Scientist: The target is the sulfurtransferase complex subunit TusD from Methylicorpusculum: MKFTLQINSSPTAGQNGYYAYRFVCELIAAGHQVIRIFFYKEGIYHGYRYSTPPDDELNFSRLWSALSKEHAIDLVICVSAAQRRGLLHPDEAQRQGKLDNDLTEGFRISGLGQMIEASLLADRLIVFP

The starting nanobody is: QVQLVESGGGSVQAGGSLRLSCVASGDTFILKAMGWFRQAPGKEREGVAALSAGDGTTYYADSVKGRFTVSLDNAKNTVYLQMNSLKPEDTALYYCAASLYPPRNFRFSGAYLYWGQGTQVTVSA

Co-folded model of the target and the binder:
């Protein structure tokens, strides 16, 4: 089956980041496809490369990046959520091509249309609040 | 949660053998692959060997093929690395790692979620 996920909470909000990551891993291990993961609201913090937790804690931005590289998952940060939180430069076109942006490799910024498109292509939409 | 604990490291003369053990505890039924990595001083961590939990397929770096054997004891949740014909170049800190999904490249450390603290292997000339 084809899945799309939406993640709304910060990677540091309890164990929500771990549960979302584990769920995606189980889908892949069971032979399912994860097409796209939308990071919305506080979920956008999953994508920032300068998030460096203590060594005994998980770094979800790097885990998602690795998983995307291995299994071709489209990792999308919501543009409006990032703008509302002051995390996007006003000139978004120039930032999309820069490796020195705050985003971890593998993440991209896009709008709500990408979530609608993915929902039409996927068999299931799973929301992690 | 999963915890990995390595043991069996030590010092040995070139040509000797060591057997590393990695005991997994916690929610071990979620693990889909187990691997061995090593890091020599001043070098990057590199994948050495791995085992798929699903079908038992094993993978080896070219530098260790024929000398190292990875195996799994399901009853004990323990993965082993049998290291034979050891060379000074095998001197490194050896880590056990586990992944929640089948890696496409077993040597990609980013695919592995859980890591042990490492056990030292020293091979003298």

How does it sit?

Colleague: Mostly against the target's helices. Numbering each chain sequentially, the binder's CDR1 puts I30 against target R22, while K32 forms a salt bridge with E26. CDR3 covers more ground, from target C25 and A29 across to L58, L63 and the stretch from A66 to H71. All structures and binding changes here are computed, with no confirmation by measurement.

Scientist: Binder Y101 rests against target C25, L67, E70 and H71. Does Y101->I make the binder stick better?

Colleague: No, predicted binding is far worse, and the variant has no reliable pose. In these surroundings, isoleucine may be too small to fill the space the ring leaves.

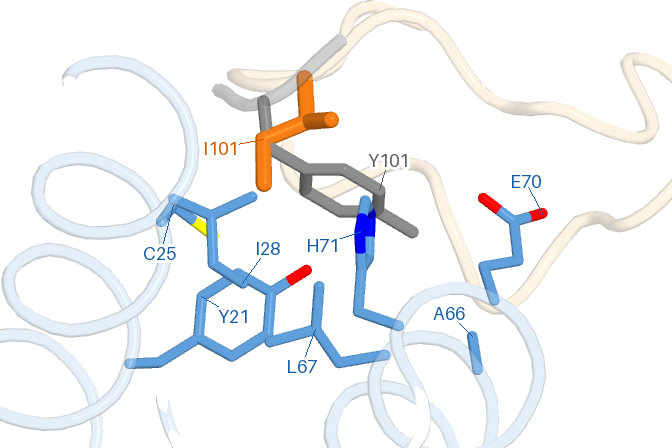
Y101->I near target C25, L67, E70 and H71, with the old side chain gray, the new one orange and target residues blue. Throughout, dashed lines are the polar contacts of just the one model drawn; the text counts only contacts that most of the models share.

Scientist: Binder G110 grazes target A66. Would G110->D be a gain or a loss?

Colleague: A predicted loss. Aspartate only brushes R62 and A66, while binder P102 and R104 lose their contacts with target H71. Replacing the flexible glycine may shift the loop.

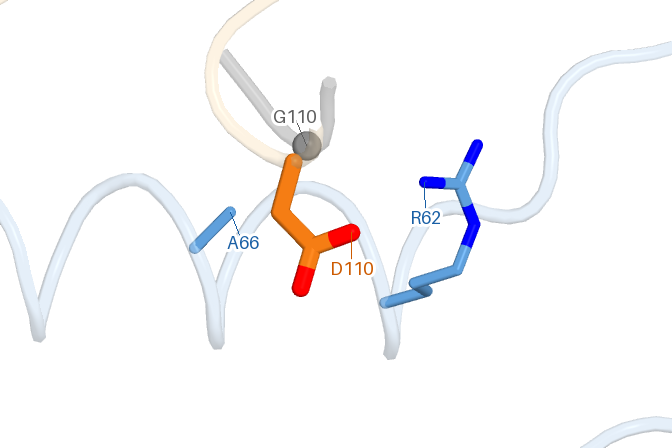
G110->D beside target R62 and A66.

Scientist: Binder Y114 just reaches target Y18. Would swapping in Y114->W be an upgrade?

Colleague: No, a predicted downgrade, with no dependable placement. The larger ring may fit poorly, though so faint an original contact explains little.

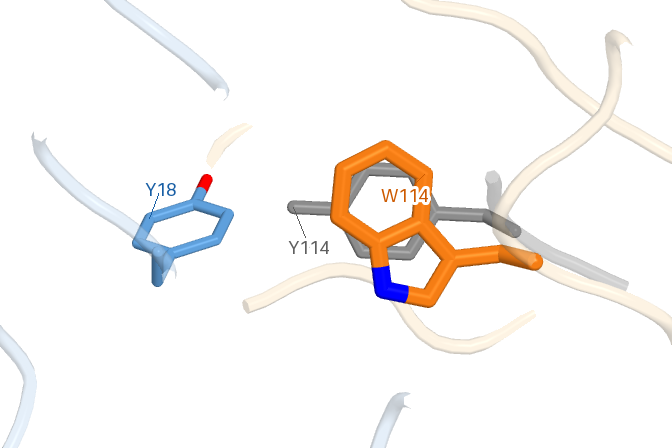
Y114->W beside target Y18.

Scientist: Besides Y101's contacts, binder R104 lies against target E70 and H71, its backbone hydrogen-bonding to E70, and A111 skims A66 and E70. Which way does affinity move with Y101->I + R104->K + A111->L?

Colleague: Upward, in the prediction, so this becomes the incumbent. I101 nestles against C25, I28, L67 and H71, and L111 against A66, L67 and E70. K104 keeps the backbone bond and adds one to E70's backbone, although binder K32 loses its salt bridge and, like P102, leaves A29. Since Y101->I fares badly alone, its partners presumably compensate, perhaps with both aliphatic side chains sharing the patch around L67. No single substitution can take the credit.

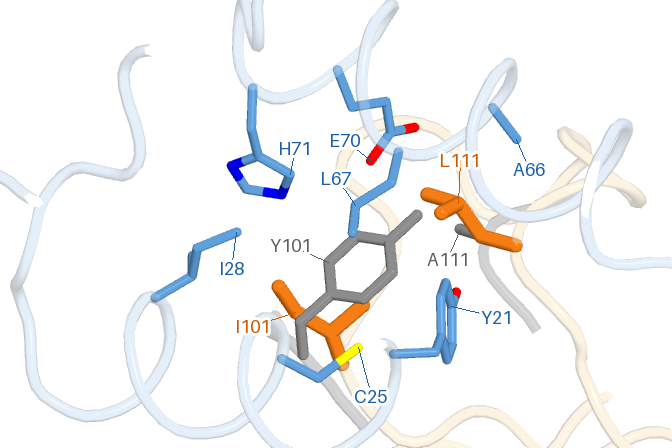
Y101->I and A111->L among target C25, I28, A66, L67, E70 and H71.

Scientist: In that incumbent, binder D27 forms a salt bridge with target R22. Does D27->I improve binding?

Colleague: No, it is expected to be far worse, and no convincing pose emerges. A hydrophobic side chain probably suits this polar spot badly.

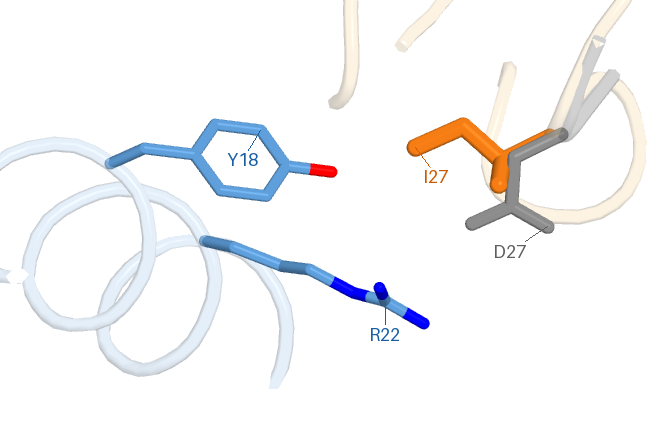
D27->I laid onto the earlier design's pose, near target Y18 and R22.

Scientist: Binder P103 lightly touches target E70. Is P103->T a gain or a loss?

Colleague: A computed loss. Threonine and binder N105 gain hydrogen bonds to E70, and L113 and Y114 engage target Y18. But K104 loses its bonds to E70, and L100 leaves target Y21. Proline's rigidity may hold the loop in a better shape.

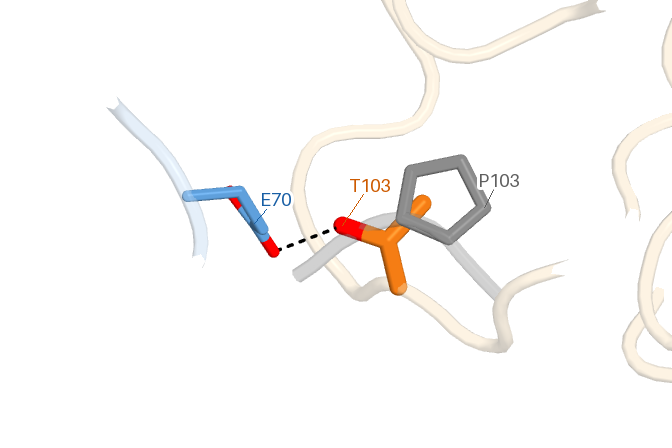
P103->T beside target E70.

Scientist: Binder L111 sits against target A66, L67 and E70. Suppose someone swaps in L111->G. An upgrade?

Colleague: No, a large predicted downgrade, without a trustworthy pose. Removing the side chain likely leaves that patch uncovered and loosens the loop.

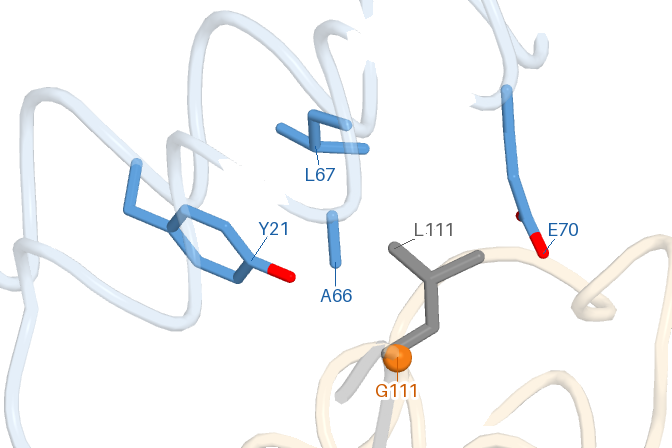
L111->G facing target Y21, A66, L67 and E70.

Scientist: Back to binder D27 and its salt bridge with R22. Where does affinity go with D27->Q?

Colleague: Nowhere much, by prediction, so aspartate stays. Glutamine hydrogen-bonds to target Y18 instead. Set beside isoleucine, this suggests the position needs polarity more than charge.

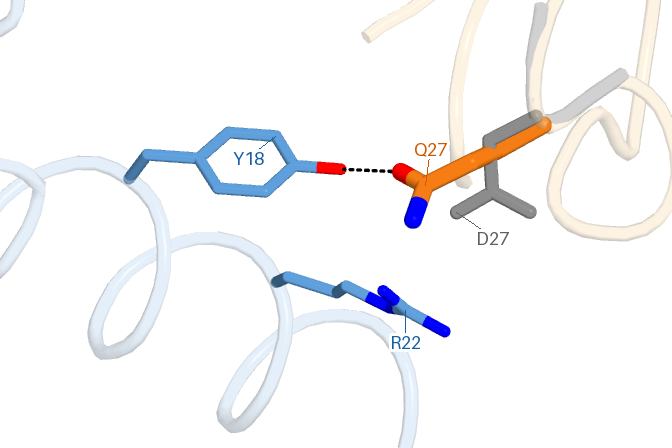
D27->Q near target Y18 and R22.

Scientist: Binder P102 now only grazes target E70. Does P102->V help the binder stick?

Colleague: Yes, predicted binding improves, making this the incumbent. Valine has no consistent target contact, so the contacts don't explain it. It may let the loop relax.

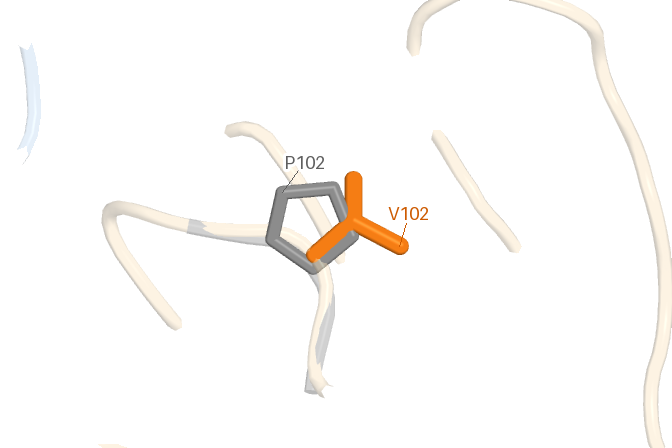
P102->V, with no target residue close enough to draw.

Scientist: Binder L113 leans on target Y21, L58 and L63. Would L113->G be a gain or a loss?

Colleague: A predicted gain, and it carries forward. Glycine only skims L58 and L63, but binder Y114 settles onto L58 and I30 onto Y18. Meanwhile, L100 leaves R22 and C25, and I101 leaves H71. The extra room or backbone freedom may let the nanobody seat itself differently.

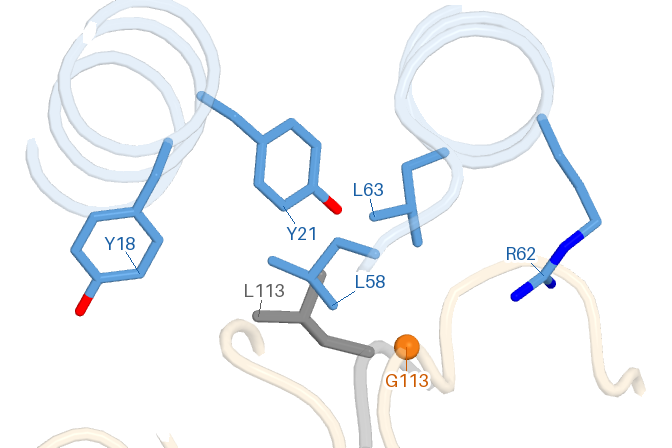
L113->G near target Y18, Y21, L58, R62 and L63.

Scientist: Binder L100 rests on target Y21. Would L100->D be an upgrade?

Colleague: No, a steep computed downgrade, with no credible placement. Burying a carboxylate against that aromatic ring would probably cost both hydration and hydrophobic contact.

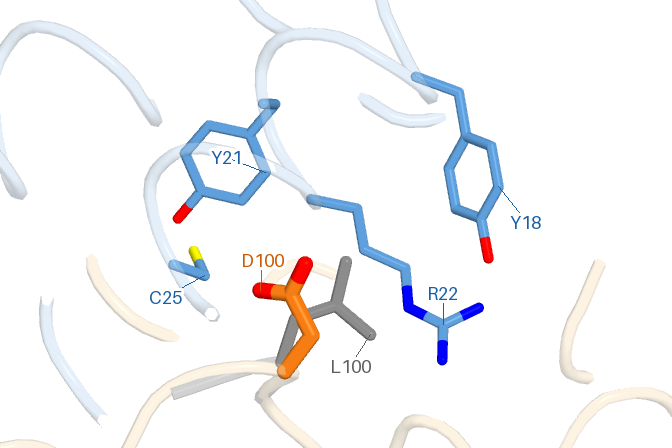
L100->D laid onto the earlier design's pose, near target Y18, Y21, R22 and C25.

Scientist: Binder S109 makes no lasting target contact. Which direction does affinity move with S109->R?

Colleague: It is predicted to stay put, so serine remains. Arginine finds no regular partner either, and likely faces solvent. Binder F108 picks up target A66, K69 and E70 without evident benefit.

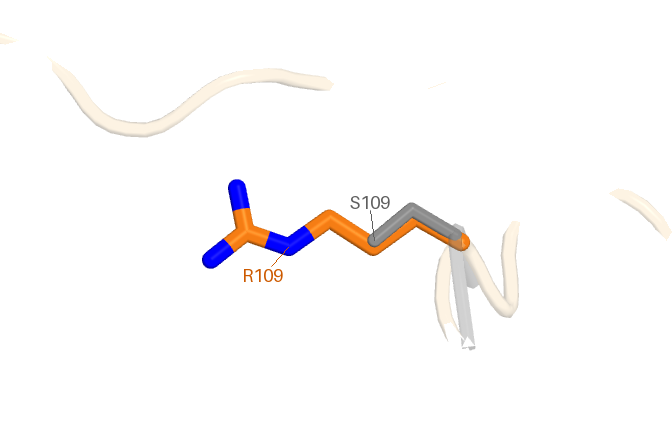
S109->R, with no target residue close enough to draw.

Scientist: Binder F29 brushes target R22. Does F29->Y make it stick better?

Colleague: No, modelled binding stays roughly where it is, and phenylalanine is kept. Tyrosine touches R22 just as lightly, while binder I30 slips off it. The hydroxyl seems to add nothing useful.

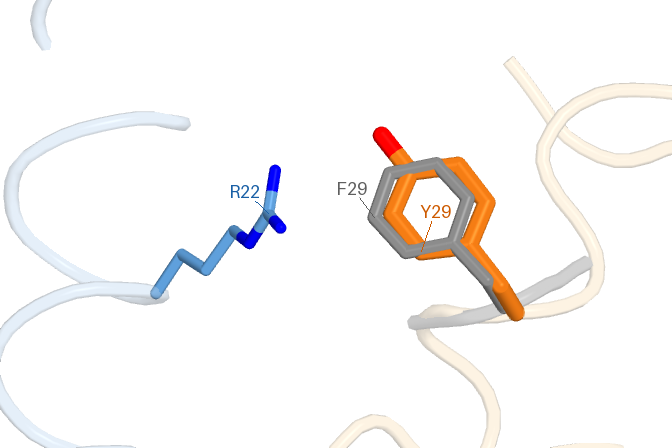
F29->Y beside target R22.

Scientist: Returning to binder L111, against A66, L67 and E70, is L111->V a gain or a loss?

Colleague: Neither, in the prediction, so leucine stays. Valine only skims Y21, L63, A66 and E70, but binder I101 regains H71 and F108 meets A66 and K69. Those neighbors may compensate for a smaller hydrophobic side chain, though apparently not for glycine.

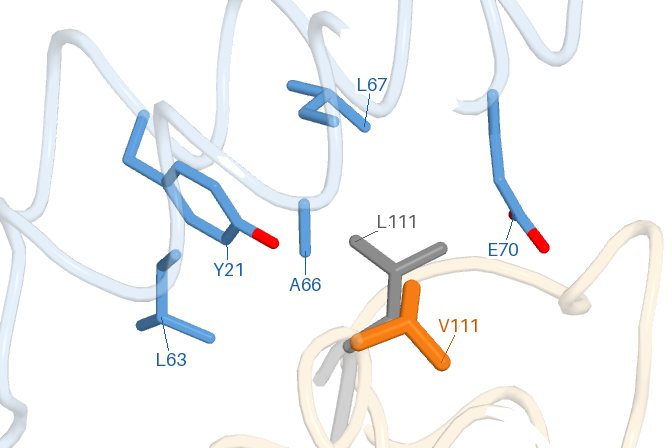
L111->V among target Y21, L63, A66, L67 and E70.

Scientist: Binder G113 lies lightly against target L58 and L63. Would swapping in G113->N be an upgrade?

Colleague: No, a large predicted downgrade. Asparagine grazes Y21, L58 and L63, and binder F108 gains A66, K69 and E70. A polar amide probably suits this hydrophobic corner less than either leucine or no side chain at all.

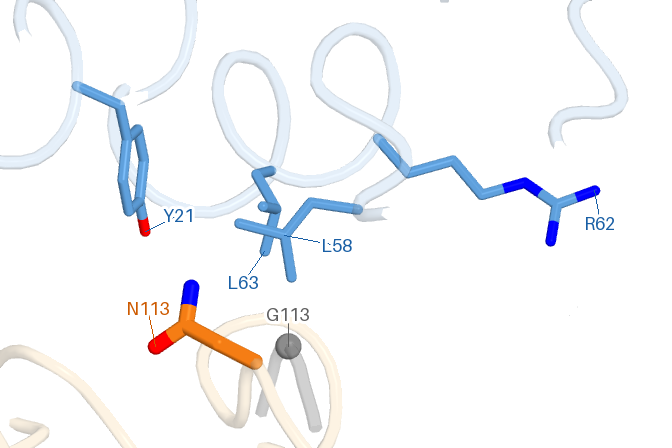
G113->N near target Y21, L58, R62 and L63.

Scientist: Binder P103 still just touches target E70. Which way does affinity go with P103->F?

Colleague: Sharply downward, as computed. The ring hardly engages E70, and although binder F108 gains A66, I101 loses L67 and K104 loses its hydrogen bonds to E70. Threonine breaks those same bonds, suggesting that proline positions K104.

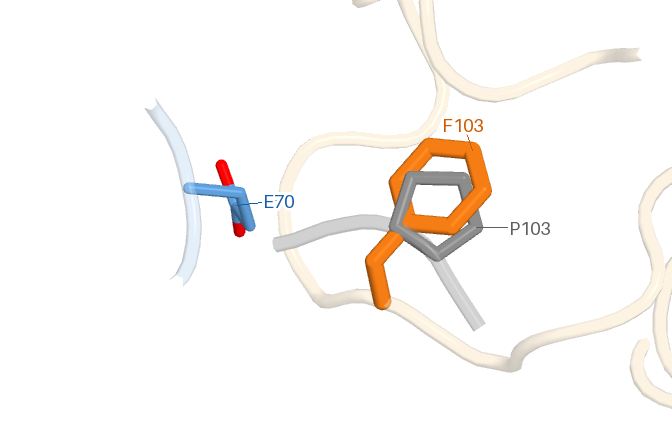
P103->F beside target E70.

Scientist: Binder N105 hydrogen-bonds to target E70 through its backbone. Does N105->K improve binding?

Colleague: No, predicted binding is about the same, so asparagine stays. Lysine keeps that bond and forms no salt bridge. The side chain probably matters little when the backbone makes the contact.

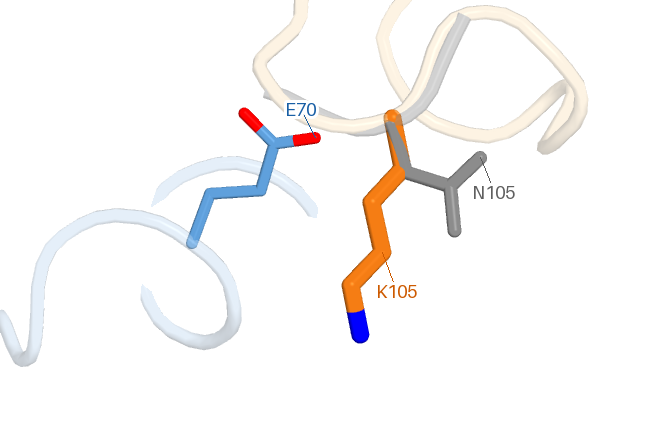
N105->K beside target E70.

Scientist: Which design comes out best overall?

Colleague: The one carrying Y101->I + P102->V + R104->K + A111->L + L113->G. It is predicted to bind far better than the start, with moderate confidence in the modelled interface. Its sequence is: QVQLVESGGGSVQAGGSLRLSCVASGDTFILKAMGWFRQAPGKEREGVAALSAGDGTTYYADSVKGRFTVSLDNAKNTVYLQMNSLKPEDTALYYCAASLIVPKNFRFSGLYGYWGQGTQVTVSA

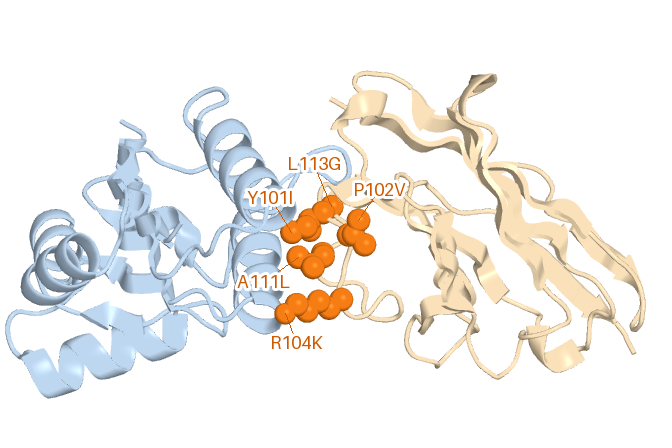
The final complex, with the target pale blue, the binder pale orange and side chains differing from the start as orange spheres.

Scientist: So what does this target want from a binder?

Colleague: The predictions favor hydrophobic cover on its helices: binder L100 on target Y21, I101 on C25, I28 and L67, and leucine or valine at 111 near A66. Isoleucine at 101 is favored only alongside its companion substitutions. Target E70 takes backbone hydrogen bonds from binder K104 and N105, apparently helped by proline at 103. Valine is preferred to proline at 102, and glycine does best at 113, with Y114 resting on target L58.

In CDR1, I30 covers target Y18 and R22, K32 pairs with E26 again, and position 27 favors a polar side chain.

The predictions argue against aspartate at 100 or 110, glycine at 111, asparagine at 113, tryptophan at 114, isoleucine at 27 and replacing P103. Added positive charge at 105 or 109 brings no expected benefit.